# Antibody recognition of a cyclophilin-like protein

The target is a cyclophilin-like domain-containing protein from Actinomycetes.

Target sequence: MSATRVRLSTPDAEIVVRTADNPTSRDFVAKLPLTLTFEDFAGKEKISHLPERLTTGGSPGSVTRNGALIYYKPCSHLGFYYNADGGHDDDVITIGDIESGMRQLDHLEQGPVTVEVIE

Starting antibody Fv, numbered sequentially along each chain: VH: QVQLVQSGAEVKKPGASVKVSCKASGYTSTSSELNWVRQATGQGLEWMGWMNISNGLTGYAQKFQGRVTMTRNTSISTAYMELSSLRSEDTAVYYCARHQRVYISDGDKQKEVWGQGTTVTVSS VL: QSVLTQPPSVSAAPGQKVTISCSGSSSNFDDDTIYWYQQLPGTAPKLLIYSNKKRQSGIPDRFSGSKSGTSATLGITGLQTGDEADYYCGTYGGSPPPGLVFGGGTKLTVL

This is the structural model for those sequences.
């Protein structure tokens, strides 16, 4: 299976994510493009609540790590970890990993973010 | 440390509506979701729907589509569930349950908290 | 999504161990994340276990959760008469619209 790439962009930022190979990441990709808003959560991640829940059957949990884009099942939000405190959580599904633009995460909070497939 | 306090018991006639409130106090997280669950006497738990507290989006169980509306007033930390066209089968205890994200460093914070329940009795 | 199936009742003596099972009808059960709830008579449900095996803050370690293959298990050791309650498993997910799914509940009697 090819690794689909997703771009998150604002006028001042571009972040590229290489998506994981699981049913939840594929469902996320199938719902693009989206315009999302991000906010800081707990000094650990930048989060965005999705307009609808993703399918999660068949998708394993994960160990939290910096640079991961994740989906949190109970609250239906995306998250970019930048200050992960570790630990495995079956409620946290990896959507992908940042391929480029990690230093630009703070820019996602400054306005609407366009999220789209680029390969 | 989140506490959920629900409105008091209601007695309604068939065909009426009921609106149950659920007020939150204590720690409040933007990564949180409210579920409404009901339980008829001697029966199991029946999920009615969810509401994302941050953005107000909802998803309703198919059984309740068209009869349930979930809303919130964030300025007073209160959520509402309204069930219309009541029937005797709607007699139940109605619960709100708030799920919140907590981190390892959050120690004693609770992951999920339930309100005390609101008894709704539908009788002629 | 899957129906979560629990035995209707279990019993054991004080001080003993009991397990309560939760199984799904779906081949995707392995990826479902199981939550466990205790409902004491006349009270609201209380979360015991989340994310298959993590205890909520304040829950004694004699309560444990595990999940493998097609089933999940709540274990209770050192049974006390105050543990007599209904126990539910639940999961977030399912078919559209995804939501919270509960098992039918298990009544625990401590004799």
């Amino acid at each position: 299976m090819s690794a689909t790439r997703v771009r998150l962009s604002t006028p001042d930022a571009e972040i590229v994510v290489r998506t994981a190979d699981n049913p939840t990441s594929r469902d996320f990709v199938a719902k693009l493009p989206l315009t999302l808003t991000f906010e800081d959560f707990a000094g650990k991640e930048k989060i965005s609540h999705l307009p609808e829940r993703l399918t999660t059957g068949g998708s394993p949990g994960s160990v939290t790590r910096n640079g991961a884009l994740i989906y949190y099942k109970p609250c239906s939000h995306l998250g970019f970890y930048y200050n992960a405190d570790g630990g495995h959580d079956d409620d946290v599904i990896t959507i992908g990993d940042i391929e480029s633009g990690m230093r630009q995460l703070d820019h996602l909070e400054q306005g609407p973010v366009t999220v789209e497939v680029i390969e | 440390q989140v506490q959920l306090v629900q409105s008091g018991a209601e007695v309604k006639k068939p065909g009426a509506s009921v609106k149950v409130s659920c007020k939150a106090s204590g720690y409040t997280s933007t990564s949180s979701e409210l579920n409404w669950v009901r339980q008829a006497t001697g029966q199991g738990l029946e999920w009615m729907g969810w509401m994302n507290i941050s953005n107000g989006l909802t998803g309703y169980a198919q059984k309740f589509q068209g009869r349930v509306t979930m809303t919130r007033n964030t300025s007073i930390s209160t959520a509402y569930m309204e069930l219309s066209s009541l029937r005797s089968e709607d007699t139940a205890v109605y619960y709100c349950a708030r799920h919140q994200r907590v981190y390892i460093s959050d120690g004693d914070k609770q992951k999920e908290v339930w309100g005390q329940g609101t008894t709704v009795t539908v009788s002629s | 999504q899957s129906v979560l199936t629990q035995p209707p009742s279990v019993s054991a003596a004080p001080g003993q161990k009991v397990t309560i099972s939760c199984s799904g009808s779906s081949s995707n059960f392995d990826d479902d994340t199981i939550y466990w709830y205790q409902q004491l008579p006349g009270t609201a449900p209380k979360l015991l276990i989340y994310s298959n095996k993590k205890r909520q803050s304040g829950i004694p370690d004699r309560f444990s959760g595990s999940k493998s293959g097609t089933s999940a298990t709540l274990g209770i050791t050192g049974l006390q008469t105050g543990d007599e309650a209904d126990y539910y498993c639940g999961t977030y997910g399912g078919s559209p619209p995804p939501g919270l799914v509960f098992g039918g509940g298990t009544k625990l009697t401590v004799l």

All structures, and all gains, losses and neutral effects described here, are computational estimates rather than measurements.

## The CDR2 loops at target His49 and Asp89

The VH S54P variant is predicted to engage the target about as strongly as the starting design, which remains the running best. VH Ser54, in CDR-H2, only grazes the target's Glu39 and His49, whereas the proline ring rests against His49. Elsewhere, contacts shift around target Gly58, and VH Ser29 leaves target Phe41. The added packing brings no evident net benefit.

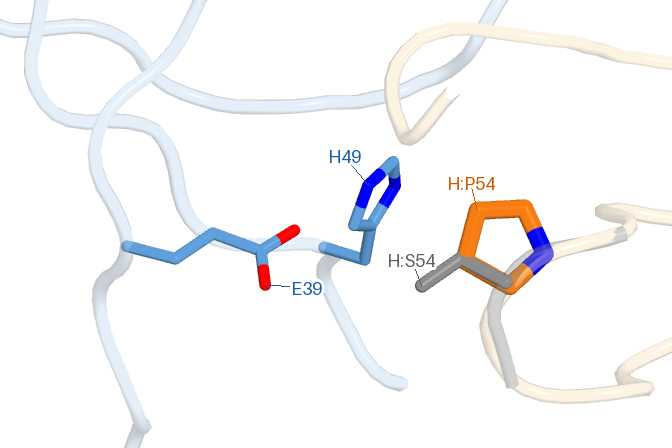
VH S54P beside target Glu39 and His49, with the old side chain in gray, the new one in orange and target residues in blue. These views use one predicted model apiece and draw its polar contacts as dashes; the text goes by what most predictions agree on, which may be fewer bonds.

Predicted binding after VL S51K is weaker, and the mutation is dropped. VL Ser51, in CDR-L2, hydrogen-bonds to target Asp89 and Asp91. Lysine lies against both and forms a salt bridge with Asp89, but the serine's bonds disappear, as does the bond from VL Lys54 to the backbone of target His88. This acidic loop seems to suit a small, well-placed hydroxyl better than a long side chain of complementary charge.

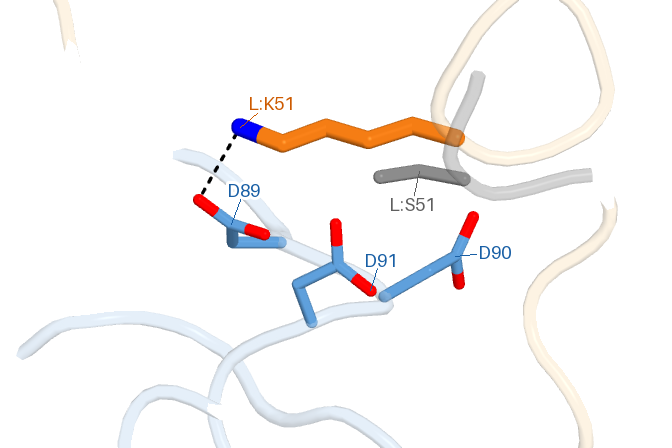
VL S51K with target Asp89, Asp90 and Asp91.

## Around target Tyr72 and the Gly57–Ser59 loop

Introducing VH E33L and VH H99E lowers the binder's computed affinity, so neither is kept. In CDR-H1, leucine preserves the contact of VH Glu33 with target Cys75 but gives up its salt bridge to target Arg53. In CDR-H3, glutamate still touches target Pro74 but loses the hydrogen bond and packing that VH His99 offers target Tyr72. Either loss could matter, and this variant cannot separate them.

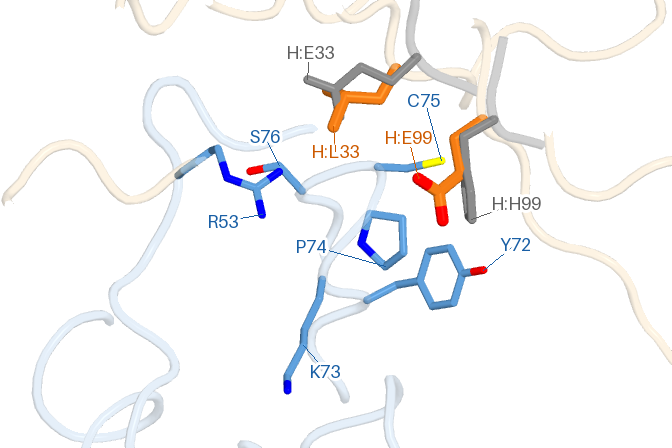
VH E33L and H99E with target Arg53, Tyr72, Pro74 and Cys75.

For VL D31S, the prediction is no real difference, and the running best stands. VL Asp31, in CDR-L1, lies along target Gly57, Gly58 and Ser59 and hydrogen-bonds to the backbone of Gly58 and Ser59. Serine reaches only Gly58 in this loop, while its main chain keeps a bond to target Lys73. The aspartate's wider reach appears dispensable.

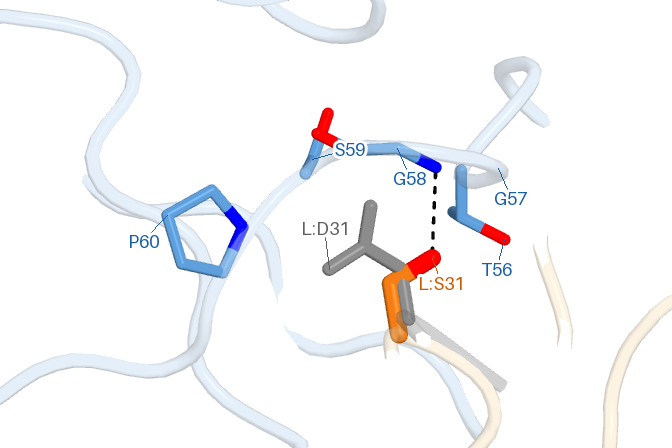
VL D31S beside the target loop from Thr56 to Pro60.

The variant carrying VH E33Q and VL D31A is modelled to engage the target about as strongly as the running best, and does not replace it. VH Gln33 exchanges the salt bridge to target Arg53 for a hydrogen bond and stays against Cys75. VL Ala31 touches target Gly57 and Gly58 and retains the main-chain bond to Lys73, while VL Lys54 gains a salt bridge to target Asp89. Unless opposing effects cancel, neither of the removed charges is essential.

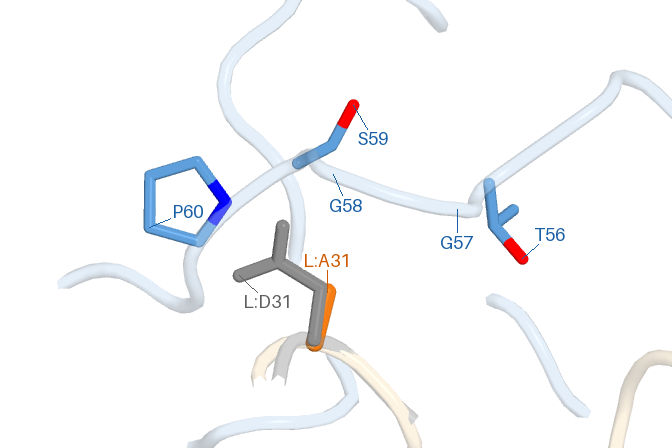
VL D31A with target Gly57, Gly58 and Ser59.

Computed binding after VH S31F, N55L and H99L is far weaker, and all three mutations are discarded. In the running best, VH Ser31 touches target Phe41 and hydrogen-bonds to His77, VH Asn55 brushes target His49, and VH His99 holds target Tyr72 and Pro74. The variant cannot be placed reliably on the target, so its contacts are unknown. Crowding by phenylalanine and the loss of polar partners are plausible causes, but no single mutation can be blamed.

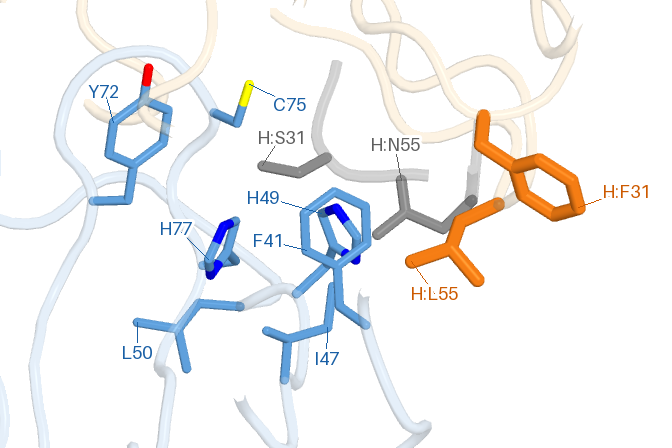
VH S31F and N55L, laid onto the earlier design's pose, with target Phe41, His49, Tyr72 and His77.

## The acidic loop from target His88 to Asp91

Introducing VL Y35E and VL K54N lowers the expected affinity, leaving the running best unchanged. VL Tyr35 rests on target Asp91 and hydrogen-bonds to it, whereas glutamate puts a negative charge beside that carboxylate. VL Asn54, shorter than the lysine it replaces, loses the bond to the backbone of target His88 and finds no lasting partner. Repulsion and lost hydrogen bonds may both contribute.

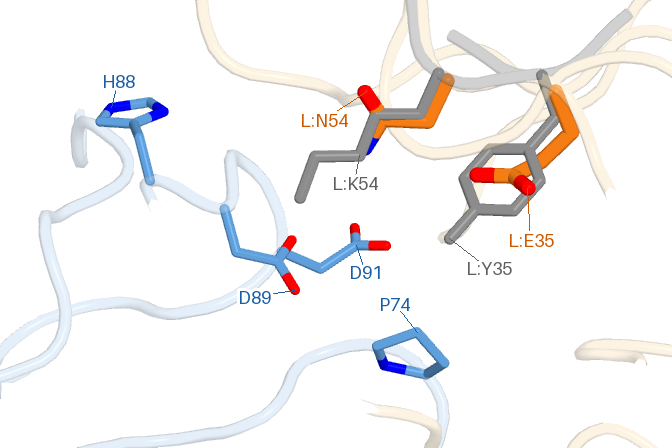
VL Y35E and K54N with target Pro74, His88, Asp89 and Asp91.

For VH W50E with VL S51K, the computed verdict is worse, and the pair is set aside. VH Trp50, in CDR-H2, leans on target Arg53; glutamate keeps that contact and adds a salt bridge. VL Lys51 again trades the serine's hydrogen bonds for a salt bridge to target Asp89. Because VL S51K is unfavorable alone, the effect of VH W50E is unclear, but the new ion pair does not rescue the variant.

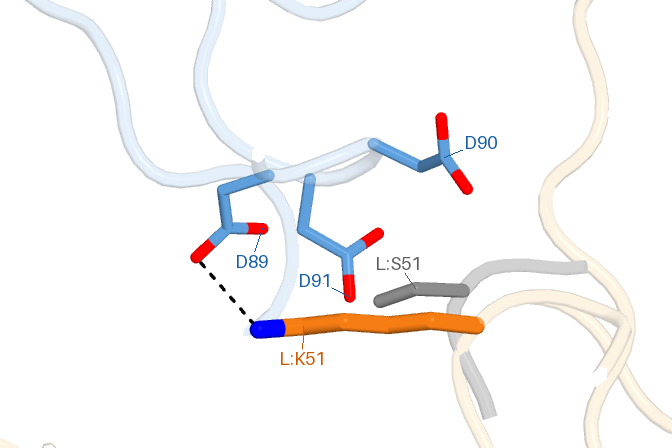
VL S51K against the target's Asp89, Asp90 and Asp91.

## CDR-H3 and CDR-H1 at target Phe41 and Cys75

The VH Y103F variant is predicted to hold the target about as firmly as the running best, and is not adopted. VH Tyr103, in CDR-H3, lies against target Phe41, Ala42 and Lys44 and hydrogen-bonds to Glu45. Phenylalanine keeps the packing without that bond, which suggests that the ring matters more than its hydroxyl.

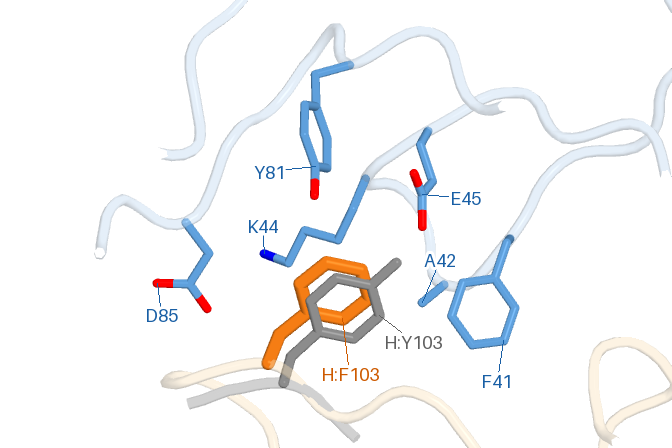
VH Y103F with target Phe41, Ala42, Lys44 and Glu45.

Modelled binding after VH S32Y is about the same, so serine stays. VH Ser32, in CDR-H1, scarcely reaches target Cys75, and tyrosine makes no persistent contact with the target. Its neighbor VH Ser31 switches its hydrogen bond from target His77 to Glu39. The extra bulk is apparently tolerated without being used.

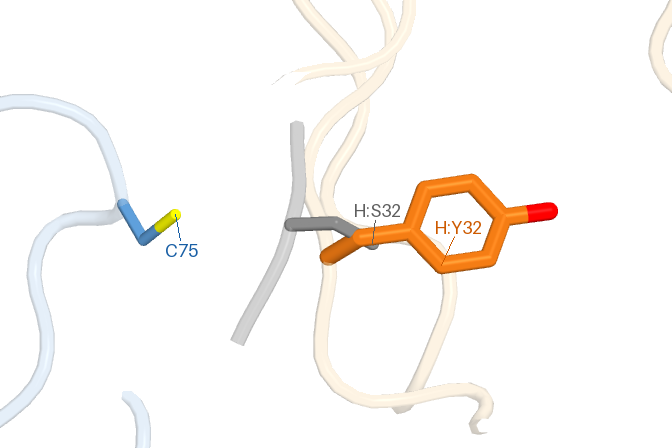
VH S32Y near target Cys75.

Introducing VH H99Q together with VH Y103F sharply lowers the predicted affinity, and the variant is rejected. VH Phe103 packs as it does in the single mutant. VH Gln99 remains against target Pro74 but neither bonds to Tyr72 nor rests on it. Since Y103F alone is about neutral, H99Q is the likely cause, although the mutations may reinforce each other. Glutamate, leucine and glutamine at VH position 99 all appear in poorer variants, consistent with a need for histidine's combination of a flat ring and a hydrogen-bonding nitrogen.

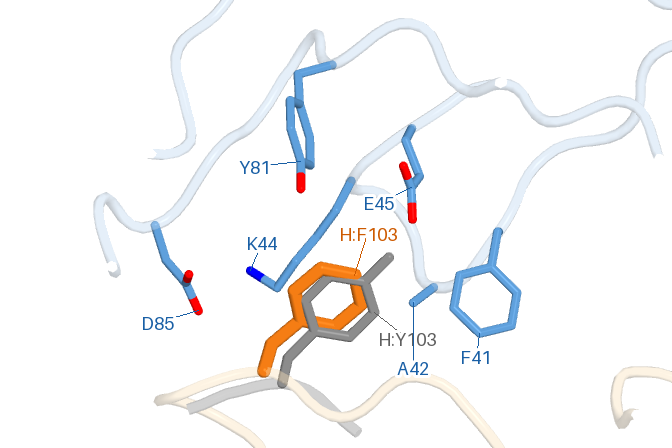
VH Y103F among target Phe41, Lys44, Glu45 and Tyr81.

For VH E33A, the predicted result is better, and this variant becomes the running best. Alanine loses the salt bridge to target Arg53 and keeps the contact with Cys75. VH Trp50 now packs against target Cys75 and Ser76 and hydrogen-bonds to the backbone of Pro74, although VH Ser29 and VH Asn52 lose their packing on target Phe41 and His49, respectively.

The small side chain probably gives the tryptophan room to settle against the target. Removing the charge seems an insufficient explanation, because the larger glutamine and leucine, each tested alongside another mutation, produce neither these tryptophan contacts nor an improvement.

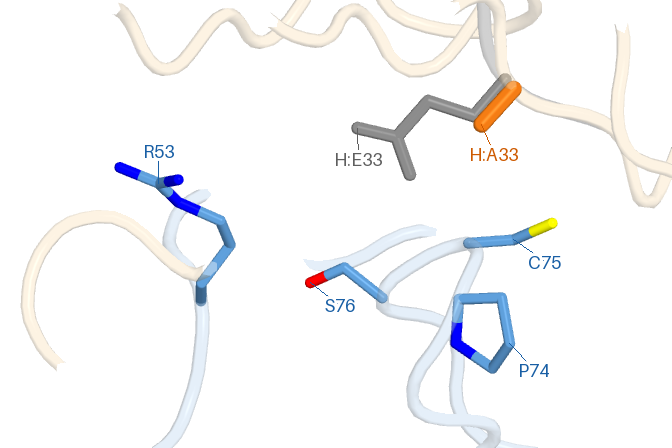
VH E33A with target Arg53, Pro74, Cys75 and Ser76.

## The CDR1 and CDR3 loops of both chains

The variant adding VH T30S and VL D31T is expected to engage the target more strongly than the running best, and both mutations are carried forward with VH E33A. VH Ser30 keeps the threonine's main-chain bond to target His49 but no longer touches Glu39. In the E33A design, VL Asp31 merely rests on target Gly58. Threonine packs on both Gly58 and Ser59, bonds to the Gly58 backbone and restores the main-chain bond to target Lys73.

Elsewhere, VH Asn52 returns to target His49, and VL Thr33 loses its bond to target Lys73. A closer fit to the glycine-rich loop could explain the gain, but neither mutation is tested alone.

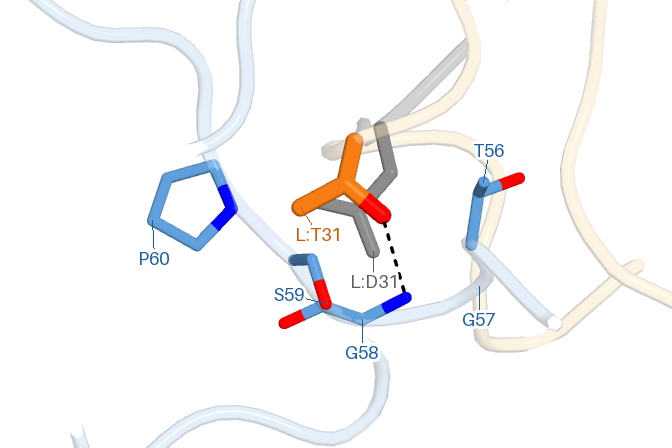
VL D31T along target Gly57, Gly58 and Ser59.

Predicted binding after VH G107K, VL Y92L and VL G99I is stronger, making this variant the running best. In CDR-L3, VL Tyr92 touches only target Pro74, whereas leucine lies against Lys73 as well. Neither glycine has a stable contact with the target; VH Lys107, in CDR-H3, just brushes target Asp85, and VL Ile99 still has no steady partner. Leucine may fit the surface better, and replacing glycines may stiffen the loops, but these modest contact changes do not establish where the gain comes from.

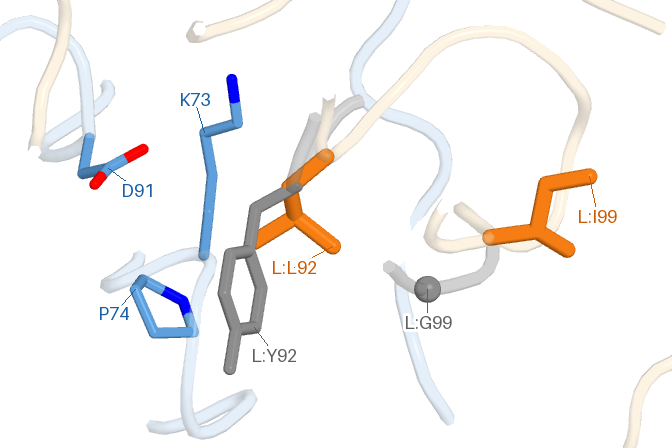
VL Y92L and G99I with target Lys73, Pro74 and Asp91.

## The interface as a whole

The best design overall combines VH T30S, E33A and G107K with VL D31T, Y92L and G99I. It is predicted to bind far better than the starting design, and its interface is modelled with confidence.

Final design: VH: QVQLVQSGAEVKKPGASVKVSCKASGYTSSSSALNWVRQATGQGLEWMGWMNISNGLTGYAQKFQGRVTMTRNTSISTAYMELSSLRSEDTAVYYCARHQRVYISDKDKQKEVWGQGTTVTVSS VL: QSVLTQPPSVSAAPGQKVTISCSGSSSNFDTDTIYWYQQLPGTAPKLLIYSNKKRQSGIPDRFSGSKSGTSATLGITGLQTGDEADYYCGTLGGSPPPILVFGGGTKLTVL

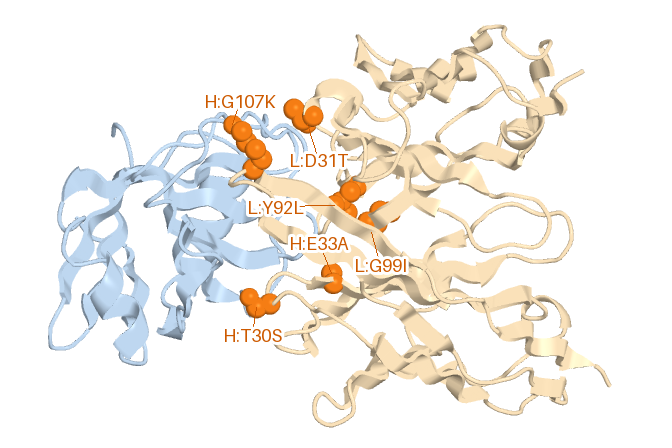
The final complex, with the target in pale blue, the binder in pale orange and the side chains that differ from the start as orange spheres.

The predictions favor a binder that keeps VH His99 against target Tyr72 and Pro74. Nearby, an aromatic ring at VH position 103 covers target Phe41, Ala42 and Lys44, with or without a hydroxyl. VH Arg101 pairs with target Glu45 and packs on Phe41 and Tyr72, although no variant tests its importance. At target Cys75, the favored arrangement is a small side chain at VH position 33 together with VH Trp50, even at the cost of a salt bridge.

On the light chain, the predictions favor neutral hydrogen-bond donors, VL Tyr35 and VL Ser51, facing the target's Asp89–Asp91 stretch. VL position 31 tolerates several small residues. Threonine there and leucine at VL position 92 belong to the best design, though each is supported only as part of a combination.

The changes to avoid, on these estimates, are replacing VH His99, putting lysine at VL position 51, bringing a carboxylate close to target Asp91, and exchanging several polar VH contacts for bulky hydrophobic ones at once. Throughout, close fit and well-placed hydrogen bonds are a better guide to predicted affinity than added salt bridges.